Student: What surface does the binder cover on this target, a DUF86 domain-containing protein from Spirosomataceae?

The target sequence is MSENKSRDLLPLLVMLESVEKILLYAKGFQTAKDFLWAEDQLRFNASLLLLSNVGENAGKISESTRTVYPTFPWKQVRGLRNRIAHDYTGIDFEMVFDIIQNHIPPLKTAIEVIVKEGLGNGFFDKNECEAAQNSLFYRHIDFKRLM

The starting design, a 71-residue minibinder, is SDLTYSEYVQAAMLSKNPDVRQLGAEVFARSWKKIMIGLGLYDGDDDEEVTKEEYKAFKEEMRQKLKAALQ

The predicted pose of the binder on its target:
């Protein structure tokens, strides 16, 4: 057990897995309407839950990590959970699709940078990362980009 | 040769030029604030409203700014 390693690696990996699945489910859709209706709303509803999961896990990130990465929009990303949890029927599906197309890919990049840097400088536990790499719950993460 | 908003933000955030990386990070953070204001999810410290038209104009302005910075 690492005595001084941040515990934020796993929440970051949950965020990254969720983002990878969102991008997978939205791949190839050109309009918000088509994404909404595909497979009787299956992809849209799954993506909403995954966005909420991204927000929930952003809320688990400690102050020590947030202080190192102050330009990452921790508060705003956390806010995704509140919108989805409290206003499901009023959700603007066009804005959801826009978030997925325009803001989730840069969010993925930002998370990958944080994880790669933290593993490289010993802030995060490489053994935790290796264990996650062998887990079915992180199967969509490209761990080569993190190392 | 001409990239989307998302692609320019990602390229800027990964640039070898630290000034371009900082610009990419700032655009990324500002976009999330505008999304949250536009969705009504901000804490109420700001009086700012963001219309869909203003949001679209912001994205295009930032896309052009990042394009210029990456050239």
């Amino acid at each position: 057990m690492s005595e001084n390693k941040s515990r934020d690696l796993l929440p970051l990996l949950v965020m990254l897995e969720s983002v990878e699945k969102i991008l997978l489910y939205a791949k190839g859709f050109q309009t918000a309407k088509d994404f909404l209706w595909a497979e009787d709303q299956l992809r849209f509803n799954a993506s909403l839950l995954l966005l909420s999961n991204v927000g929930e896990n952003a809320g688990k990130i400690s102050e020590s990590t947030r202080t190192v990465y102050p330009t990452f929009p921790w508060k705003q990303v956390r806010g995704l959970r509140n919108r989805i949890a409290h206003d499901y029927t009023g959700i603007d599906f066009e804005m959801v699709f826009d978030i997925i197309q325009n803001h989730i890919p840069p969010l993925k990049t930002a998370i990958e940078v944080i994880v790669k840097e933290g593993l490289g400088n010993g802030f995060f536990d490489k053994n935790e990362c290796e264990a996650a790499q062998n887990s079915l719950f992180y199967r969509h993460i490209d761990f080569k980009r993190l190392m | 040769s001409d990239l989307t908003y998302s692609e320019y933000v990602q390229a800027a955030m990964l640039s070898k030029n630290p000034d371009v990386r900082q610009l990419g990070a700032e655009v990324f953070a500002r976009s999330w604030k505008k999304i949250m204001i536009g969705l009504g999810l901000y804490d109420g410290d700001d009086d700012e409203e963001v219309t869909k038209e203003e949001y679209k104009a912001f994205k295009e302005e930032m896309r052009q700014k990042l394009k210029a910075a990456l050239q």

Tutor: It covers a mostly helical, largely nonpolar patch. Binder helix 1 lies along target residues N102 to A110, helix 2 sets F28 and W32 against the surface around target P73 and L107, and helix 3 reaches the target's acidic D92 and D98. Every structure and binding outcome here is predicted rather than measured.

Student: Is W32H a gain-of-affinity substitution?

Tutor: No, it reduces predicted affinity. The tryptophan in binder helix 2 touches target P73, Q76, V77, L80, H103 and L107. Histidine no longer reaches P73, L80 or L107, so its smaller, more polar ring probably suits this hydrophobic pocket less well.

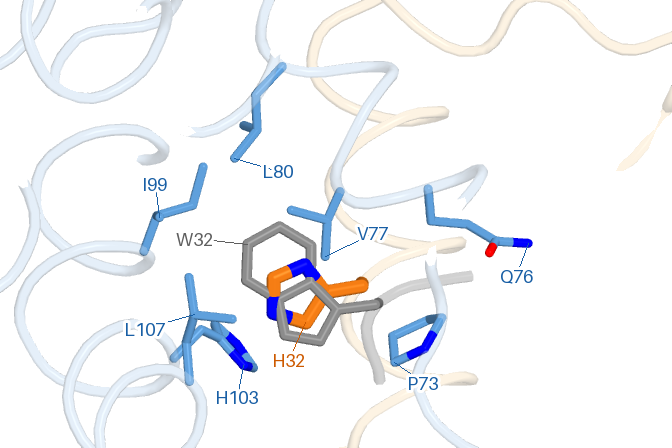
W32H beside target P73, L80 and L107, with the old side chain gray, the new one orange and target residues blue. Each close-up shows one of several predicted models, with close polar atoms joined by dashes; only those that persist from model to model count as bonds in the text.

Student: Does S31E reduce binding to the target?

Tutor: Yes, it sharply reduces predicted binding. Binder S31, in helix 2, only grazes target H103. The mutant cannot be placed reliably on the target, so its contacts are unknown, but a longer, charged side chain may simply not fit here.

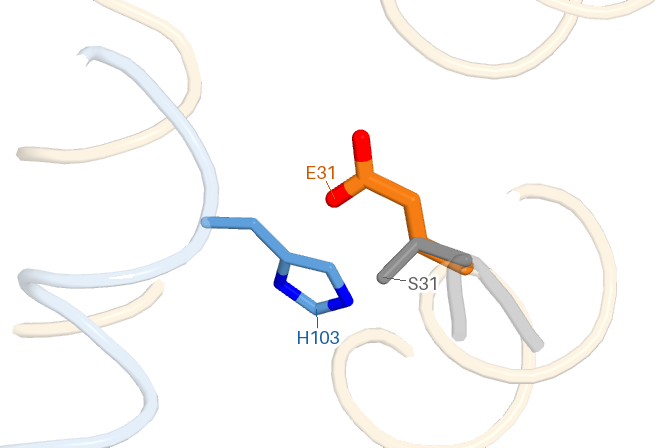
The S31E substitution, shown with target H103.

Student: Is W32Y likely to be harmful to binding?

Tutor: Yes, it is predicted to be harmful. Tyrosine keeps target Q76, V77, L80 and H103 but loses P73 and L107, while binder F28 parts from target F72 and A110. An aromatic ring alone seems insufficient, and the hydroxyl may be unwelcome in nonpolar surroundings.

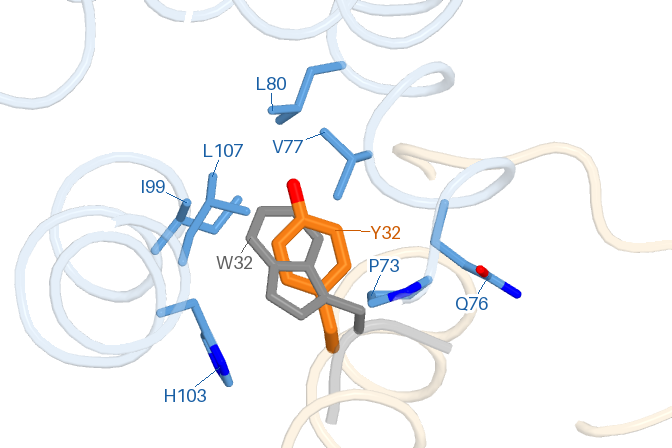
W32Y among target P73, V77, L80, H103 and L107.

Student: In deciding what to keep, should we expect W32Q to bind worse than the running best?

Tutor: Yes, it is expected to bind far worse than the starting design, which remains the running best. No dependable arrangement of the complex emerges. Presumably glutamine's polar amide is a poor replacement for tryptophan against target V77, L80 and L107.

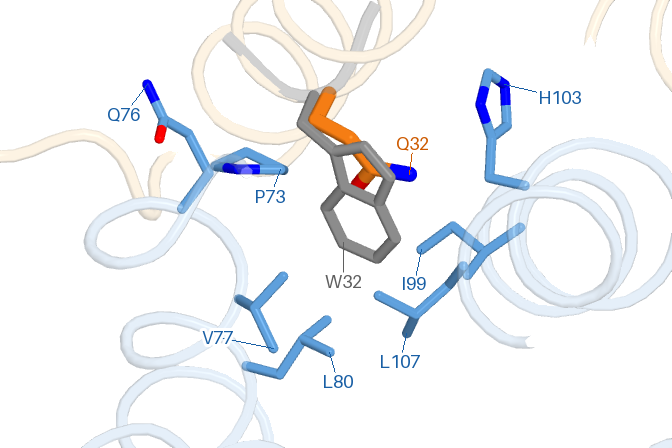
The W32Q substitution, shown with target V77, L80 and L107.

Student: Is Y55L a gain-of-affinity substitution?

Tutor: Yes, predicted affinity improves, and this mutant becomes the running best. In binder helix 3, tyrosine rests against target M95 and D98 and hydrogen-bonds to D98 and H103. Leucine makes no consistent target contact, so its own contacts do not explain the gain. Losing the bulky ring may let the binder settle differently: its A29 now meets target P73, its K33 meets Q76, and its K59 hydrogen-bonds to H103.

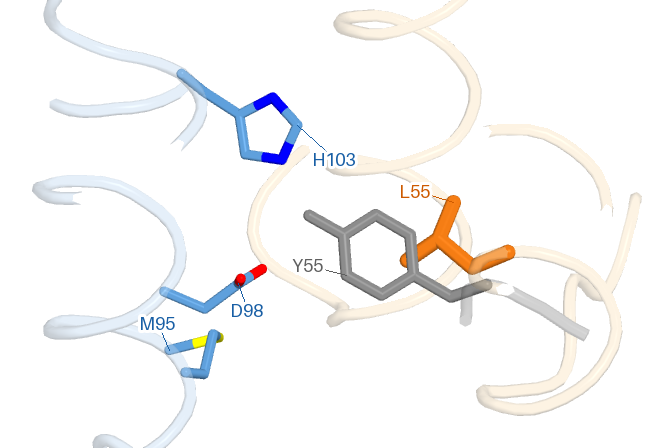
Y55L near target M95, D98 and H103.

Student: With Y55L carried forward, does M13V reduce binding?

Tutor: Yes, modelled binding falls steeply. Methionine extends from binder helix 1 across target P106, T109 and A110, whereas valine reaches only T109. Both are hydrophobic, so the loss probably reflects valine's short, branched shape.

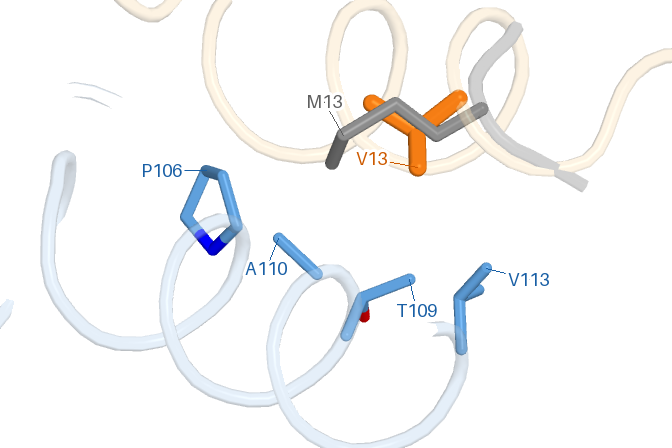
M13V facing target P106, T109, A110 and V113.

Student: Is A29S likely to harm binding?

Tutor: No, it is predicted to be neutral and is not carried forward. Like alanine, serine at this helix 2 position touches target P73, and it adds a hydrogen bond to the backbone of target T71. That bond may only repay the cost of taking the hydroxyl out of water.

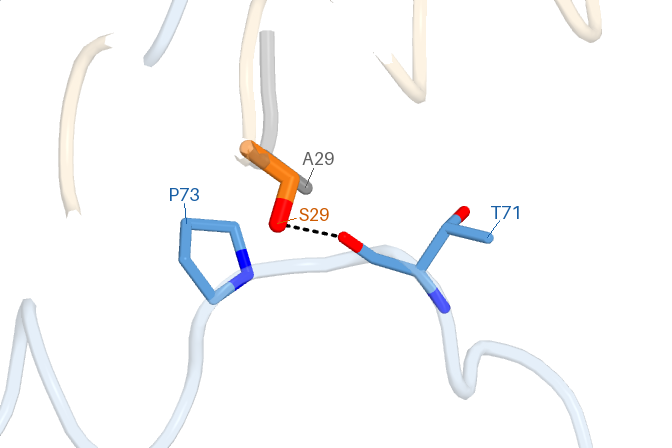
A29S next to target T71 and P73.

Student: Should the W32M mutant bind worse than the running best?

Tutor: No, it is computed to bind about the same, and tryptophan stays. Methionine keeps target P73 and V77 but gives up L80, H103 and L107, while binder Q22 and A25 pick up target T71. Those additions may compensate, and a flexible nonpolar chain may suit the pocket better than the more polar replacements do.

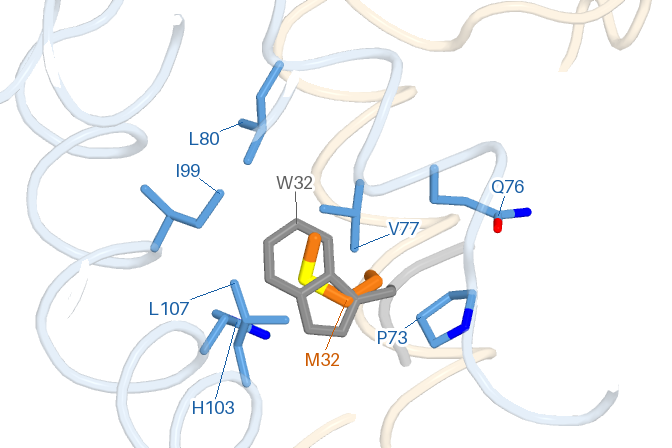
W32M with target P73, V77, L80, H103 and L107.

Student: Does Y5R bring a gain in affinity?

Tutor: No, it greatly reduces predicted affinity. Tyrosine in binder helix 1 leans against target H103, but arginine finds no stable partner. The binder shifts, losing its salt bridges from K52 to target D92 and from K59 to D98, while its E49 pairs with target R78 and R81. The new salt bridges apparently cannot make up for the disturbed fit.

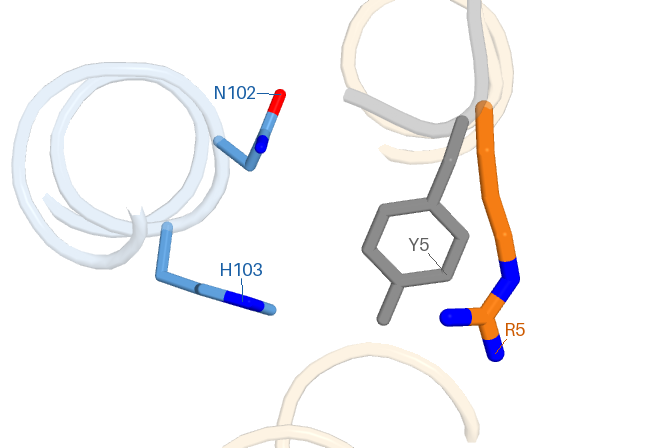
Y5R beside target N102 and H103.

Student: Does W32S reduce binding?

Tutor: Yes, by a wide margin in the prediction. Serine touches target P73 and Q76 and hydrogen-bonds to H103, but tryptophan's contacts with V77, L80 and L107 disappear. A small polar residue probably leaves the hydrophobic pocket underfilled.

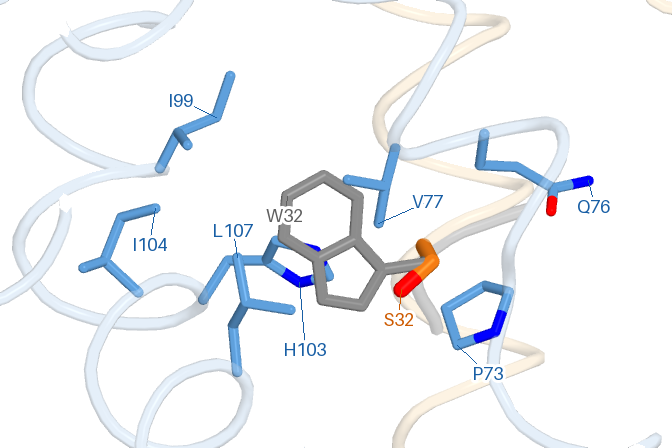
W32S among target P73, Q76, V77, H103 and L107.

Student: Is M13S likely to be harmful?

Tutor: Yes, it is predicted to be very harmful. Where methionine covers target P106, T109 and A110, serine merely brushes T109. Together with the valine result, this suggests that binder position 13 needs a nonpolar side chain with reach.

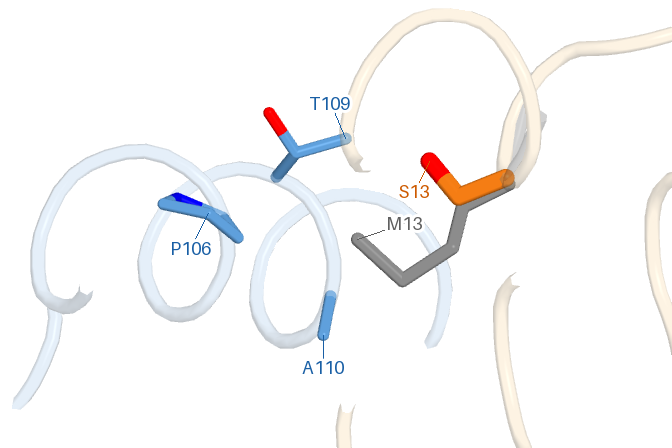
M13S opposite target P106, T109 and A110.

Student: Should S31G bind worse than the running best?

Tutor: No, it is expected to bind better, and it joins Y55L in the running best. Serine has no lasting target contact in this background, and glycine just skims target H103. Nearby, binder W32 gains a hydrogen bond to the H103 backbone, and binder I35 gains target M95 and D98, although binder Y5 loses H103. Glycine usually costs helix stability, but here it may allow a closer approach, which would also fit the poor result with glutamate.

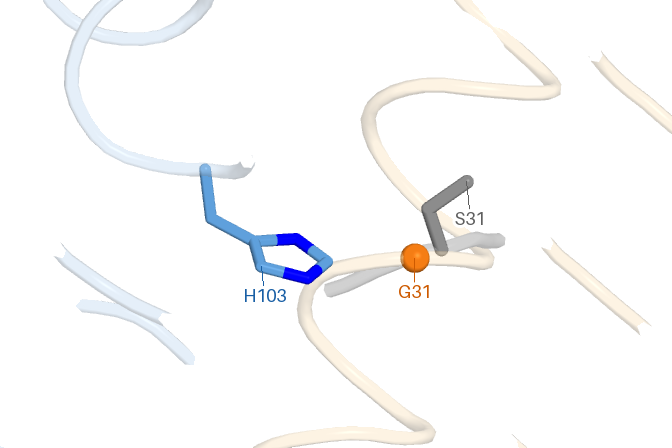
S31G alongside target H103.

Student: Is Q10L a gain-of-affinity substitution?

Tutor: No, computed affinity drops heavily. Glutamine in binder helix 1 lies against target P105 and P106 and hydrogen-bonds to T109 and the P105 backbone. Leucine touches the same residues but cannot form those bonds, which suggests they matter. Binder M13 also loses target T109, and binder F28 loses F72.

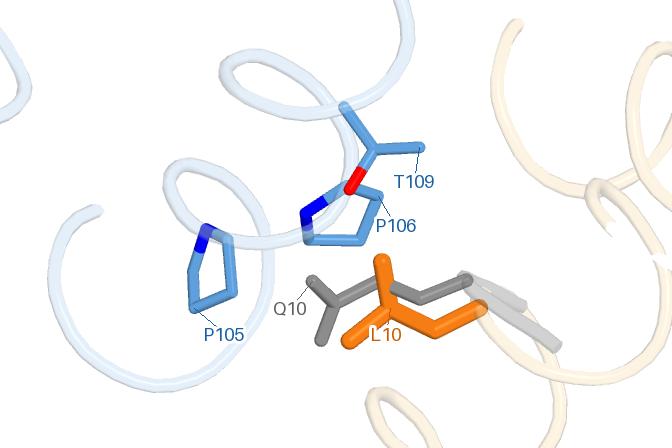
Q10L against target P105, P106 and T109.

Student: Does F28K reduce binding?

Tutor: Yes, predicted binding is far weaker. The phenylalanine in helix 2 nestles among target F72, P73, P106, L107 and A110. With lysine there is no trustworthy bound model, plausibly because burying a charge in such a nonpolar site is costly.

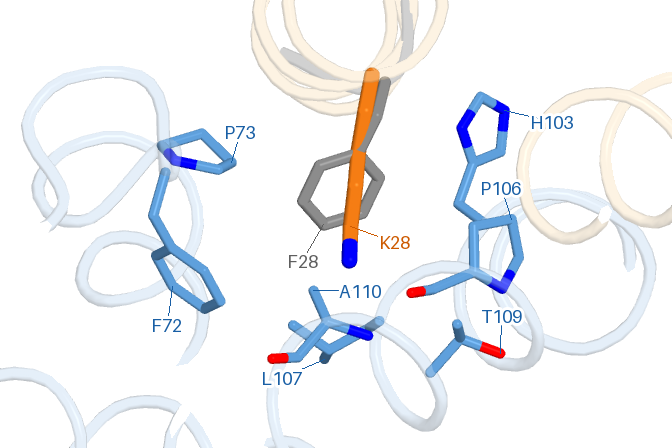
F28K laid onto the earlier design's pose, with target F72, P73, P106, L107 and A110.

Student: Is V9I likely to harm binding?

Tutor: No, it is modelled as neutral, so valine stays. Either side chain in helix 1 contacts target P106, and isoleucine's extra carbon finds no new partner. Binder Q22 and A25 gain target T71 while binder L39 loses I99, with no clear net effect.

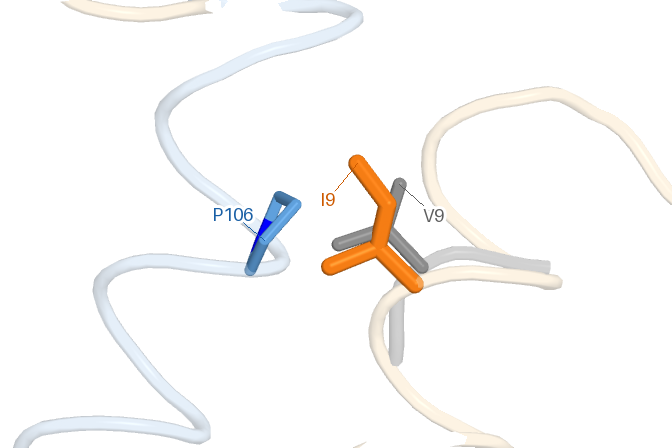
V9I next to target P106.

Student: Should the I35A mutant bind worse than the running best?

Tutor: No, it is predicted to bind better and is carried forward with S31G/Y55L. Isoleucine in helix 2 touches target M95, D98, I99 and H103, while alanine keeps only I99 and H103. Elsewhere, binder Y5 regains H103 and binder Q22 and A29 engage target T71, though W32 loses its hydrogen bond to H103. The smaller, helix-favoring residue may let the binder sit more comfortably, but the contacts alone do not settle it.

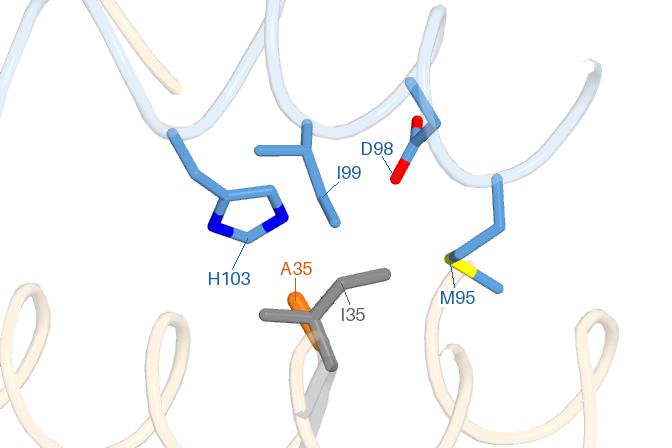
I35A facing target M95, D98, I99 and H103.

Student: Is K52R a gain-of-affinity substitution?

Tutor: No, predicted affinity is essentially unchanged, and lysine stays. From helix 3, lysine forms salt bridges with target D92 and E94 and touches M95. Arginine retains only the D92 bridge, so a positive charge near that acid may be enough.

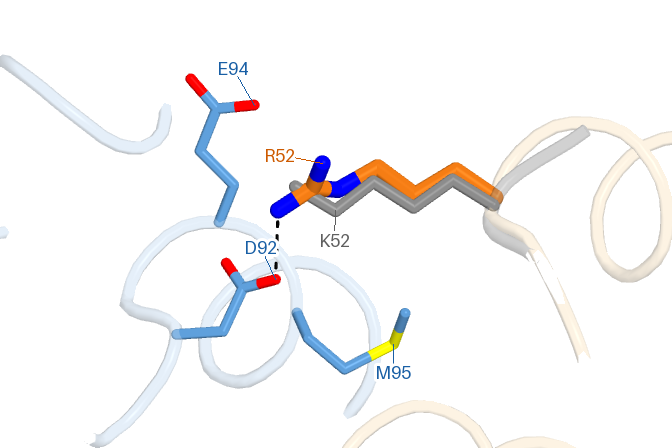
K52R near target D92, E94 and M95.

Student: Which design is best overall?

Tutor: The S31G/I35A/Y55L mutant, which is predicted to bind far better than the start and has a confidently modelled interface.

Its sequence is SDLTYSEYVQAAMLSKNPDVRQLGAEVFARGWKKAMIGLGLYDGDDDEEVTKEELKAFKEEMRQKLKAALQ

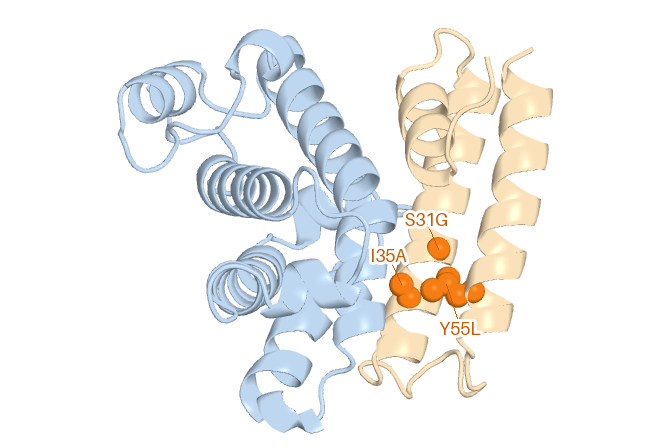
The final complex, with the target pale blue, the binder pale orange and S31G/I35A/Y55L marked by orange spheres.

Student: What does this target want from a binder?

Tutor: The predictions favor a hydrophobic center, with binder F28 against target F72, P73 and L107, and W32 reaching V77 and L80. Methionine is tolerated at position 32. On helix 1, they favor Y5 beside target H103, a long nonpolar M13 across P106, T109 and A110, and Q10 hydrogen-bonding to P105 and T109.

Near target H103 and D98 they favor less bulk, with glycine at binder position 31, alanine at 35 and leucine at 55. Either lysine or arginine at 52 suits target D92. They argue against smaller, more polar residues at 32, shortening position 13, removing the amide at 10, and introducing the charges tried at 5, 28 and 31.